# Designing a minibinder against Nudix hydrolase 4

The target is the Nudix hydrolase domain of Nudix hydrolase 4 from Arabidopsis thaliana.

Target sequence: GYRQVVGCVPYRYKKQEVNGVETQVIQVLLVSAQKGKGMLFPKGGWETDESMEEAALRETIEEAGVTGELEEKLGKWQYKSKRHSIIHDGYMFALLVSQEFERWPEAEMRQRRWVSLDEAREVCQNWWMREALEAFI

Starting binder: QQLPSDFSFEDLIDRIYSAFMMDFDREYKKAGDDDEKREEARKLFRFFTRLLIALIAFLRAQEKKQQQ

Modelled complex:
């Protein structure tokens, strides 16, 4: 069967003031790739002893150090890894972040960065993650 | 470390998570270059993370029950 990968588009609302007018904007959280360059949403393998939702939350804590309220699934994508001939099933969920931990397992190997939606469109390296971002918007 | 009168479930979760993270850091450093011991530390942290996620779900269910 195909490798099952789950992940999240973690997001938050941020108050912004422009010319004395307070507005709210959405930011999303990206992490740097473990090897090489680029930014991506946190994702990882779905284990057999957890639900898809549990896996999405777990991988997001492990890779990005955030958690919150998991929302509806944004979609499913089939893609082929550069280094593997194996087809992957990737599932992505929106995550309204309520906790951002200072330390997490991959903190020394990954940077995490809150960016605007426009910046996310520009820097997110994977085509299927860009499609997930468009579904989120 | 303060325990304010408005102690919240978010503060509790952060404290629990921090304790797990400290244990992980200790075990990971103790493993050094031993890949098997490193993987055991990661598996243990993964298990604790799953328990934390279940705890959060339980606490949210209790909040909804009290609102009824």
């Amino acid at each position: 069967g195909y490798r099952q990968v789950v992940g999240c588009v973690p997001y938050r609302y941020k108050k912004q003031e422009v010319n004395g007018v307070e507005t709210q904007v959405i930011q999303v959280l990206l992490v740097s790739a473990q090897k090489g360059k680029g930014m991506l949403f946190p994702k990882g393998g779905w284990e057999t002893d957890e639900s898809m939702e549990e896996a999405a939350l777990r991988e997001t804590i492990e890779e990005a150090g955030v958690t919150g309220e998991l929302e509806e699934k944004l979609g499913k994508w089939q893609y082929k890894s550069k280094r593997h001939s194996i087809i992957h099933d990737g599932y992505m969920f929106a995550l309204l972040v309520s906790q951002e931990f200072e330390r997490w397992p991959e903190a020394e190997m990954r940077q995490r960065r809150w960016v605007s939606l426009d910046e996310a469109r520009e820097v997110c390296q994977n085509w299927w993650m860009r499609e997930a971002l468009e579904a989120f918007i | 470390q303060q325990l304010p009168s408005d102690f919240s479930f978010e503060d509790l979760i952060d404290r629990i998570y921090s304790a797990f993270m400290m244990d992980f850091d200790r075990e990971y450093k103790k493993a050094g270059d031993d890949d098997e011991k490193r993987e055991e530390a990661r598996k243990l942290f993964r298990f604790f993370t799953r328990l934390l996620i279940a705890l959060i779900a339980f606490l949210r269910a209790q909040e909804k029950k009290q609102q009824q």

Every structure and every effect on binding here is a prediction, presumably a reasonable guess, and none has been measured.

## The target's R103 loop and the helix around R58

We begin with three binder substitutions, Y17E, M21E and D25G, and the predicted effect is strongly negative. In the starting design, our reference, Y17 on helix 1 rests against target I61 and F101 and hydrogen-bonds to the backbone of target R103. M21 covers target R103, W104 and P105, while D25 forms a salt bridge with R103. The variant has no reliable pose, plausibly because glutamates suit these largely nonpolar contacts poorly.

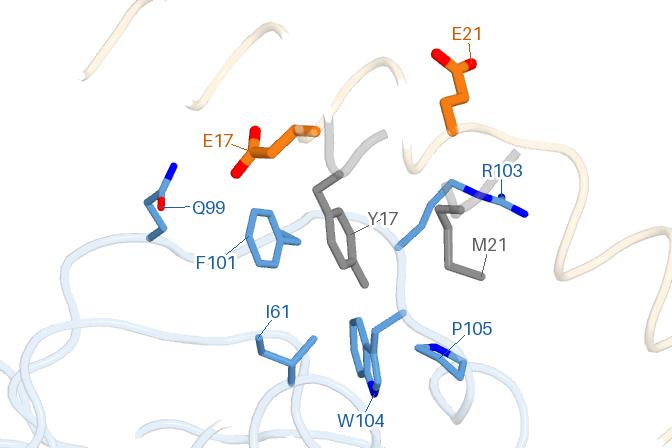
Y17E and M21E laid onto the reference pose near target F101, R103 and P105, with old side chains gray, new ones orange and target residues blue. In every panel, a dashed line is a polar contact in that particular model; the description keeps to bonds found in a majority of the models.

Next come I13L, Y17V, D25Y and R46Y, with much lower predicted affinity. Again the model cannot place the binder with confidence. Valine lacks Y17's ring and hydroxyl, and tyrosine cannot replace the salt bridges from R46, on helix 2, to target E47 and E62.

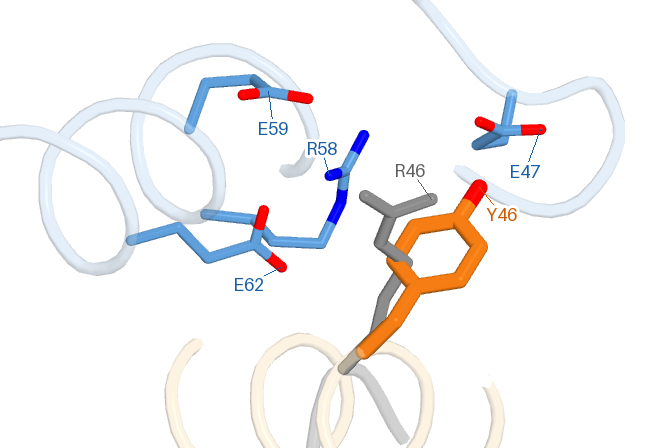
R46Y laid onto the reference pose, beside target E47, R58, E59 and E62.

For E10K, F45Y and R46F, the predicted effect is negative. Y45 still meets target P105, but K10 loses the backbone hydrogen bond to target Q99. F46 lies against target E47 and R58 without salt bridges, suggesting that filling this space does not replace the charge.

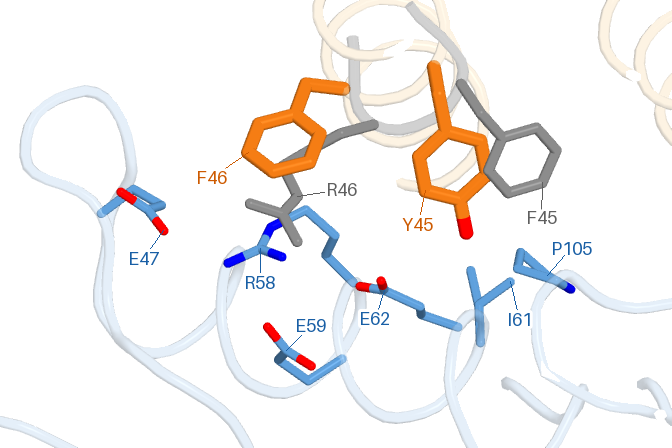
R46F and F45Y near target E47, R58, E62 and P105.

M21T, R46K and R60L lower predicted affinity sharply, leaving no dependable pose. Lysine keeps the charge at 46, but threonine shortens the side chain facing the target's R103 loop, and leucine cannot make R60's hydrogen bond to the backbone of target G68. Any of these could matter.

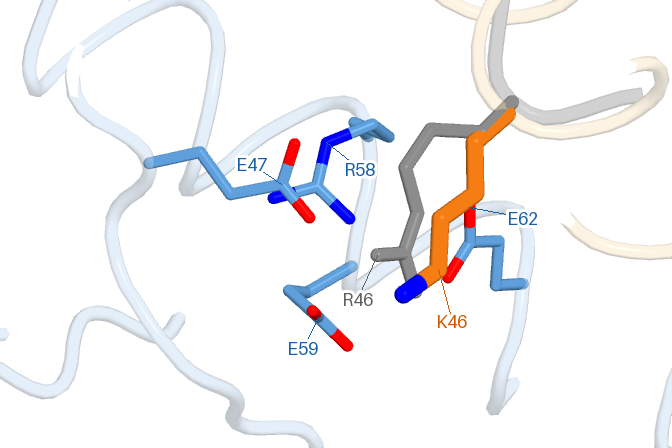
R46K beside target E47, R58, E59 and E62.

With Y17L, R46K and I53V, the predicted effect is again strongly negative. Binder I53 had nestled against target L57, R58 and I61, and Y17 loses its ring once more. Without a trustworthy pose, we cannot divide the blame.

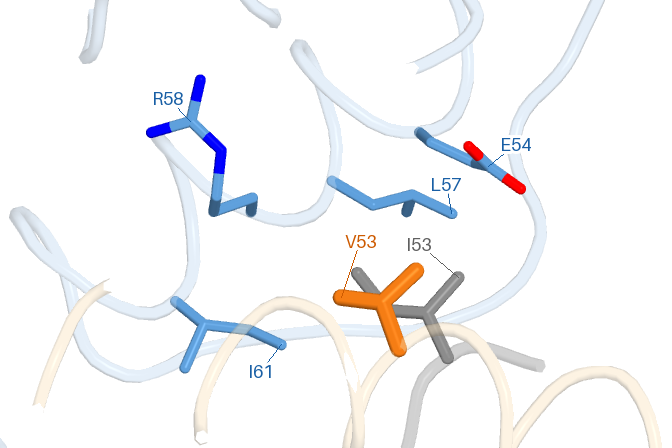
I53V beside target E54, L57, R58 and I61.

The next step, D25Q, F45M and I53L, gives lower predicted affinity. L53 keeps the same neighbors, and M45 touches target E62 as well as P105. Neutral Q25, however, trades the salt bridge with target R103 for a hydrogen bond to the W104 backbone, and Y17's hydrogen bond disappears. A looser hold on this loop may explain the result.

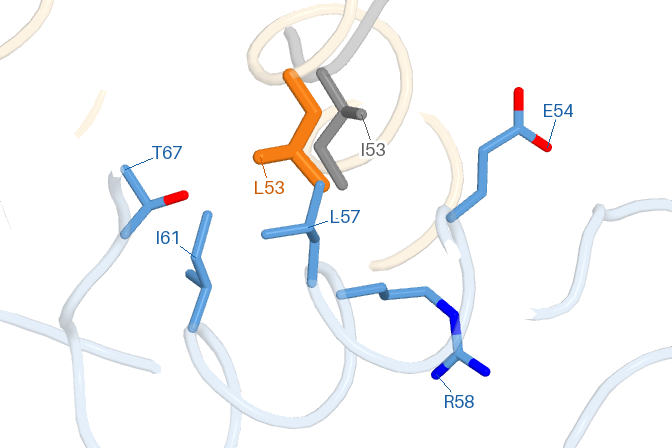
I53L among target E54, L57, R58, I61 and T67.

E10D, D14M and R46I also have a negative predicted effect. D10 still hydrogen-bonds to target Q99, and M14 settles against target F101. But I46 keeps only the contact with target R58, and M21 slips off target R103 and W104. The lost salt bridges at 46 are a likely cost.

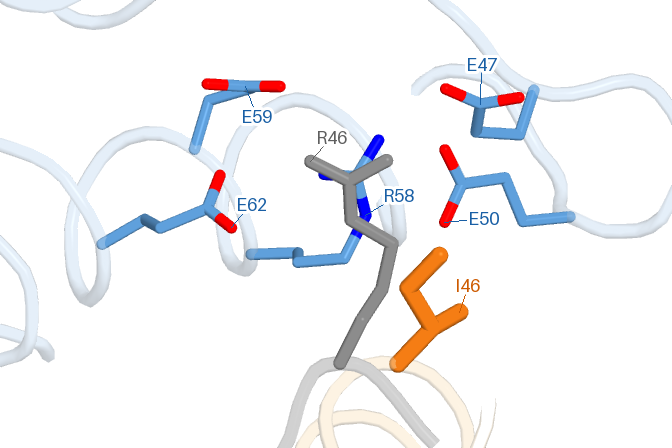
R46I near target E47, R58, E59 and E62.

Now take Y17K, D25Y and R46K: predicted affinity is far lower. No convincing pose emerges, perhaps because both the ring at 17 and the acid facing target R103 are gone. R46K has not been tried alone, so its share is unknown.

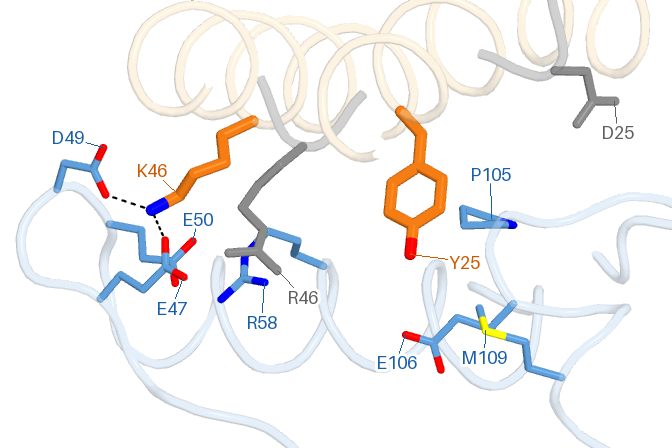
R46K and D25Y, with target E47, D49, R58, P105 and E106.

## Target E47 to E54, and the neighboring contacts

S18G, R50K and A57R come next, and the predicted effect is positive. Position 18 makes no lasting target contact either way. K50 gives up R50's hydrogen bond to the backbone of target D49, but keeps that salt bridge and adds one to target E47. Where A57 made no steady contact, R57 pairs with target E54 and hydrogen-bonds to target S51. Positive charges seem well matched to this acidic surface, and all three substitutions enter the reference.

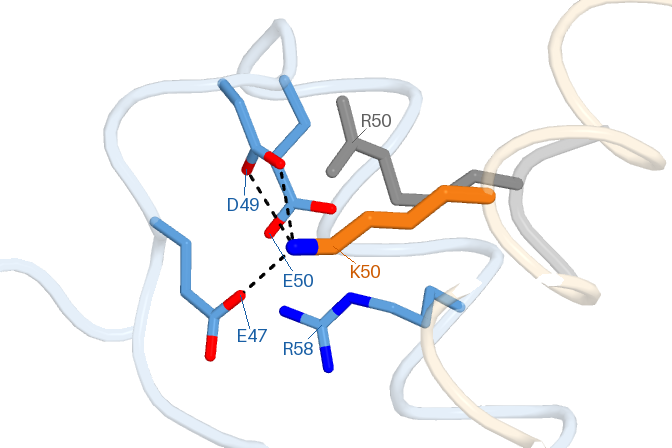
R50K beside target E47, D49, E50 and R58.

Against this new reference, E10L, I53S and R60K lower predicted affinity. L10 keeps the hydrogen bond to target Q99, which needs only backbone. Small, polar S53 merely grazes target L57, R58 and I61, probably leaving their nonpolar surfaces poorly covered. K60 touches target E69 but lacks the salt bridge R60 makes in this reference.

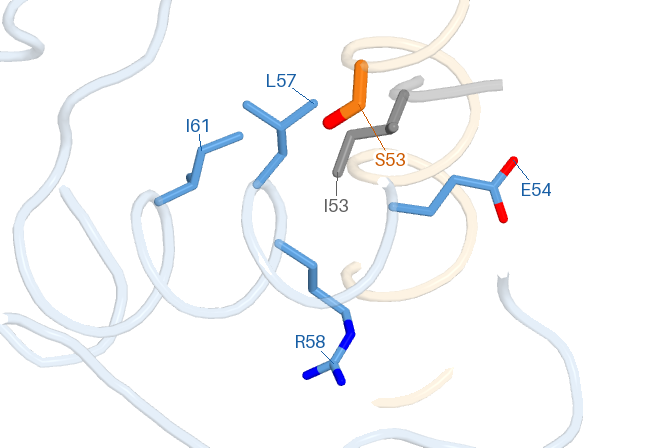
I53S facing target E54, L57, R58 and I61.

## Target F101 to P105

Y17V, M21R and F45M have a strongly negative predicted effect, and the binder's placement becomes uncertain. Besides losing the ring at 17, this variant puts an arginine where M21 lay against target R103, which could bring repulsion.

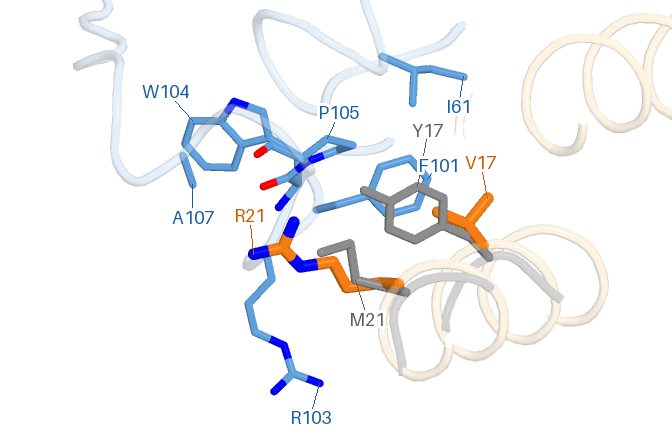
M21R and Y17V laid onto the reference pose, near target I61, F101, R103, W104 and P105.

Predicted affinity is also much lower with Y17F, F24D and I53L. This time we have a pose: F17 contacts target I61, F101 and W104, but has no hydroxyl for the R103 backbone. D24 loses F24's contact with target P105, L53 shifts from target E54 and R58 toward T67, and D25's salt bridge breaks. A ring at 17 may help position the binder, yet it is not enough here.

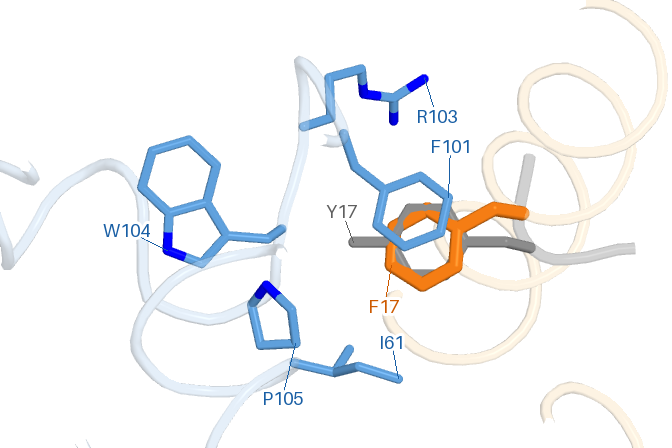
Y17F among target I61, F101, R103, W104 and P105.

## The rim near target E69 and Q99, and the helix contacts

For E10K, F45Y and R60F, the predicted effect is large and negative. K10 retains its contacts with target Q99, and Y45 reaches target E62 alongside P105. F60 lies on target G68 and E69 without R60's salt bridge. That loss may contribute, although binder K64 now pairs with E69, so the contacts do not fully explain the drop.

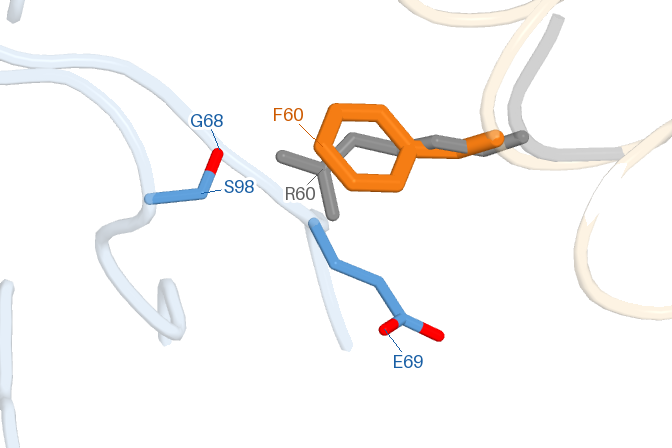
R60F near target G68, E69 and S98, with the old binder laid onto the new pose.

Combining E10K with F24Y and A54K raises predicted affinity. K10 and Y24 preserve the contacts with target Q99 and P105. Binder K54 forms a salt bridge to target E54, which alanine could not do, and binder R42 gains one to target E62. Since E10K also appeared in designs that fared worse, the added charge pairs are the likelier explanation, though unproven. This variant becomes the reference.

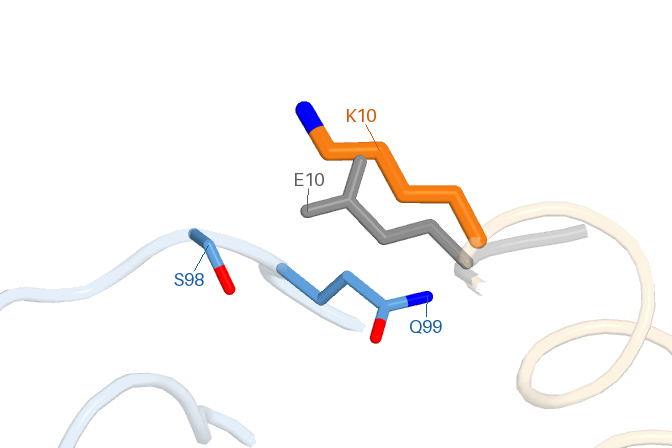
E10K beside target S98 and Q99.

D14Y, F45L, I53M and R60P give far lower predicted affinity. Y14 exchanges a hydrogen bond to target Q99 for contact with Q99 and T67. L45 stays on target P105, while M53 loses target R58. P60 abandons target G68 and S98, and proline may also distort helix 2. Binder K10's backbone hydrogen bond to target Q99 goes too.

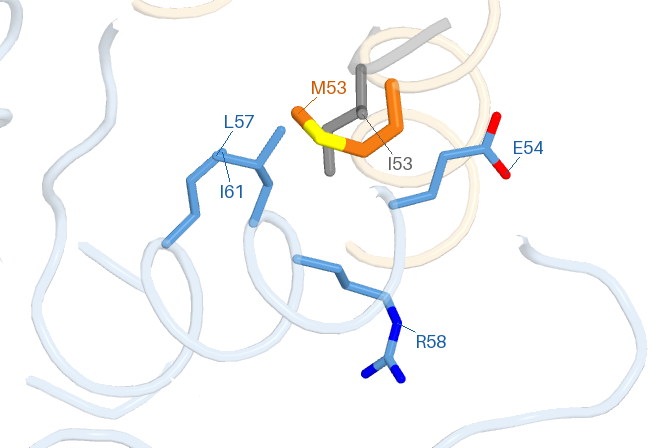
I53M near target E54, L57, R58 and I61.

With Y17H, D25E, F45M and I53V, the predicted effect is positive. H17 no longer reaches target I61, but keeps the contact with F101 and the hydrogen bond to the R103 backbone. Alone among the replacements tried at 17, it offers both a ring and a hydrogen-bond donor. The longer E25 lies along target R103 and retains the salt bridge. M45 stays on target P105, and V53 on target E54, L57 and R58. F45M and I53V each appeared in poorer designs, so no single substitution can claim the gain. All four are kept.

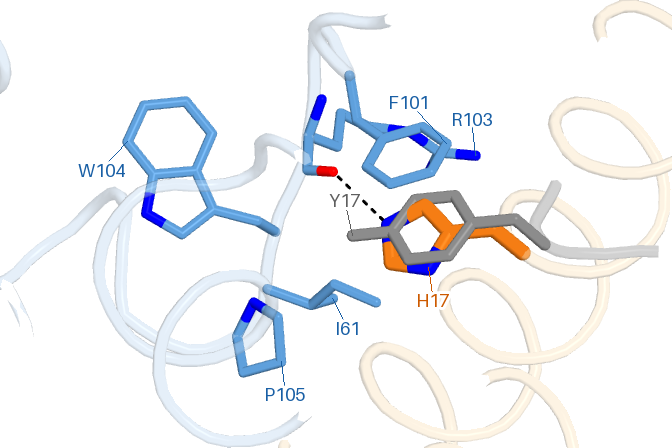
Y17H near target I61, F101, R103, W104 and P105.

## What the target wants

That variant is the best overall, with a confidently modelled interface and far higher predicted affinity than the start.

Final binder: QQLPSDFSFKDLIDRIHGAFMMDYEREYKKAGDDDEKREEARKLMRFFTKLLVKLIRFLRAQEKKQQQ

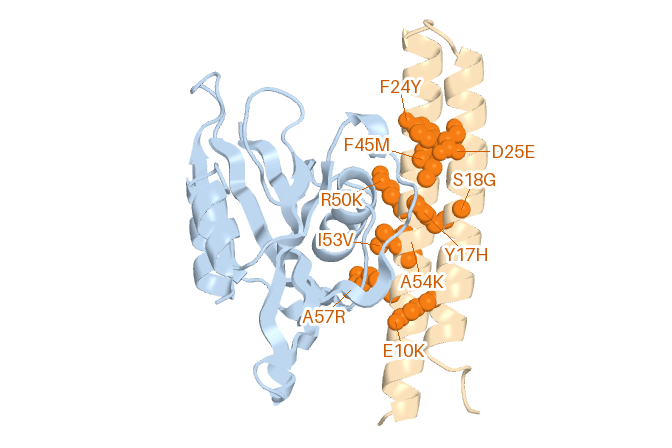
The whole final complex, with the target pale blue, the binder pale orange and side chains that differ from the start as orange spheres.

On helix 1, the predictions favor a hydrogen-bonding ring at 17, histidine or tyrosine, facing target F101 and the R103 backbone. They favor methionine at 21 across target R103 to P105, an aromatic residue at 24, and an acid at 25 to pair with target R103. Position 10 hydrogen-bonds to target Q99 through its backbone and seems less demanding.

On helix 2, they favor methionine or phenylalanine at 45 against target P105, and valine or isoleucine at 53 against target L57 and R58. Around these belong positive charges: R46 for target E47, E59 and E62, K50 for target E47 and D49, and K54 and R57 for target E54. R60 hydrogen-bonds to target G68 and S98.

The predictions argue against losing the ring or its donor at 17, a charge at 21, a neutral residue at 25, serine at 53, and replacing R46 or R60. Because substitutions always came in groups, each of these preferences remains an inference.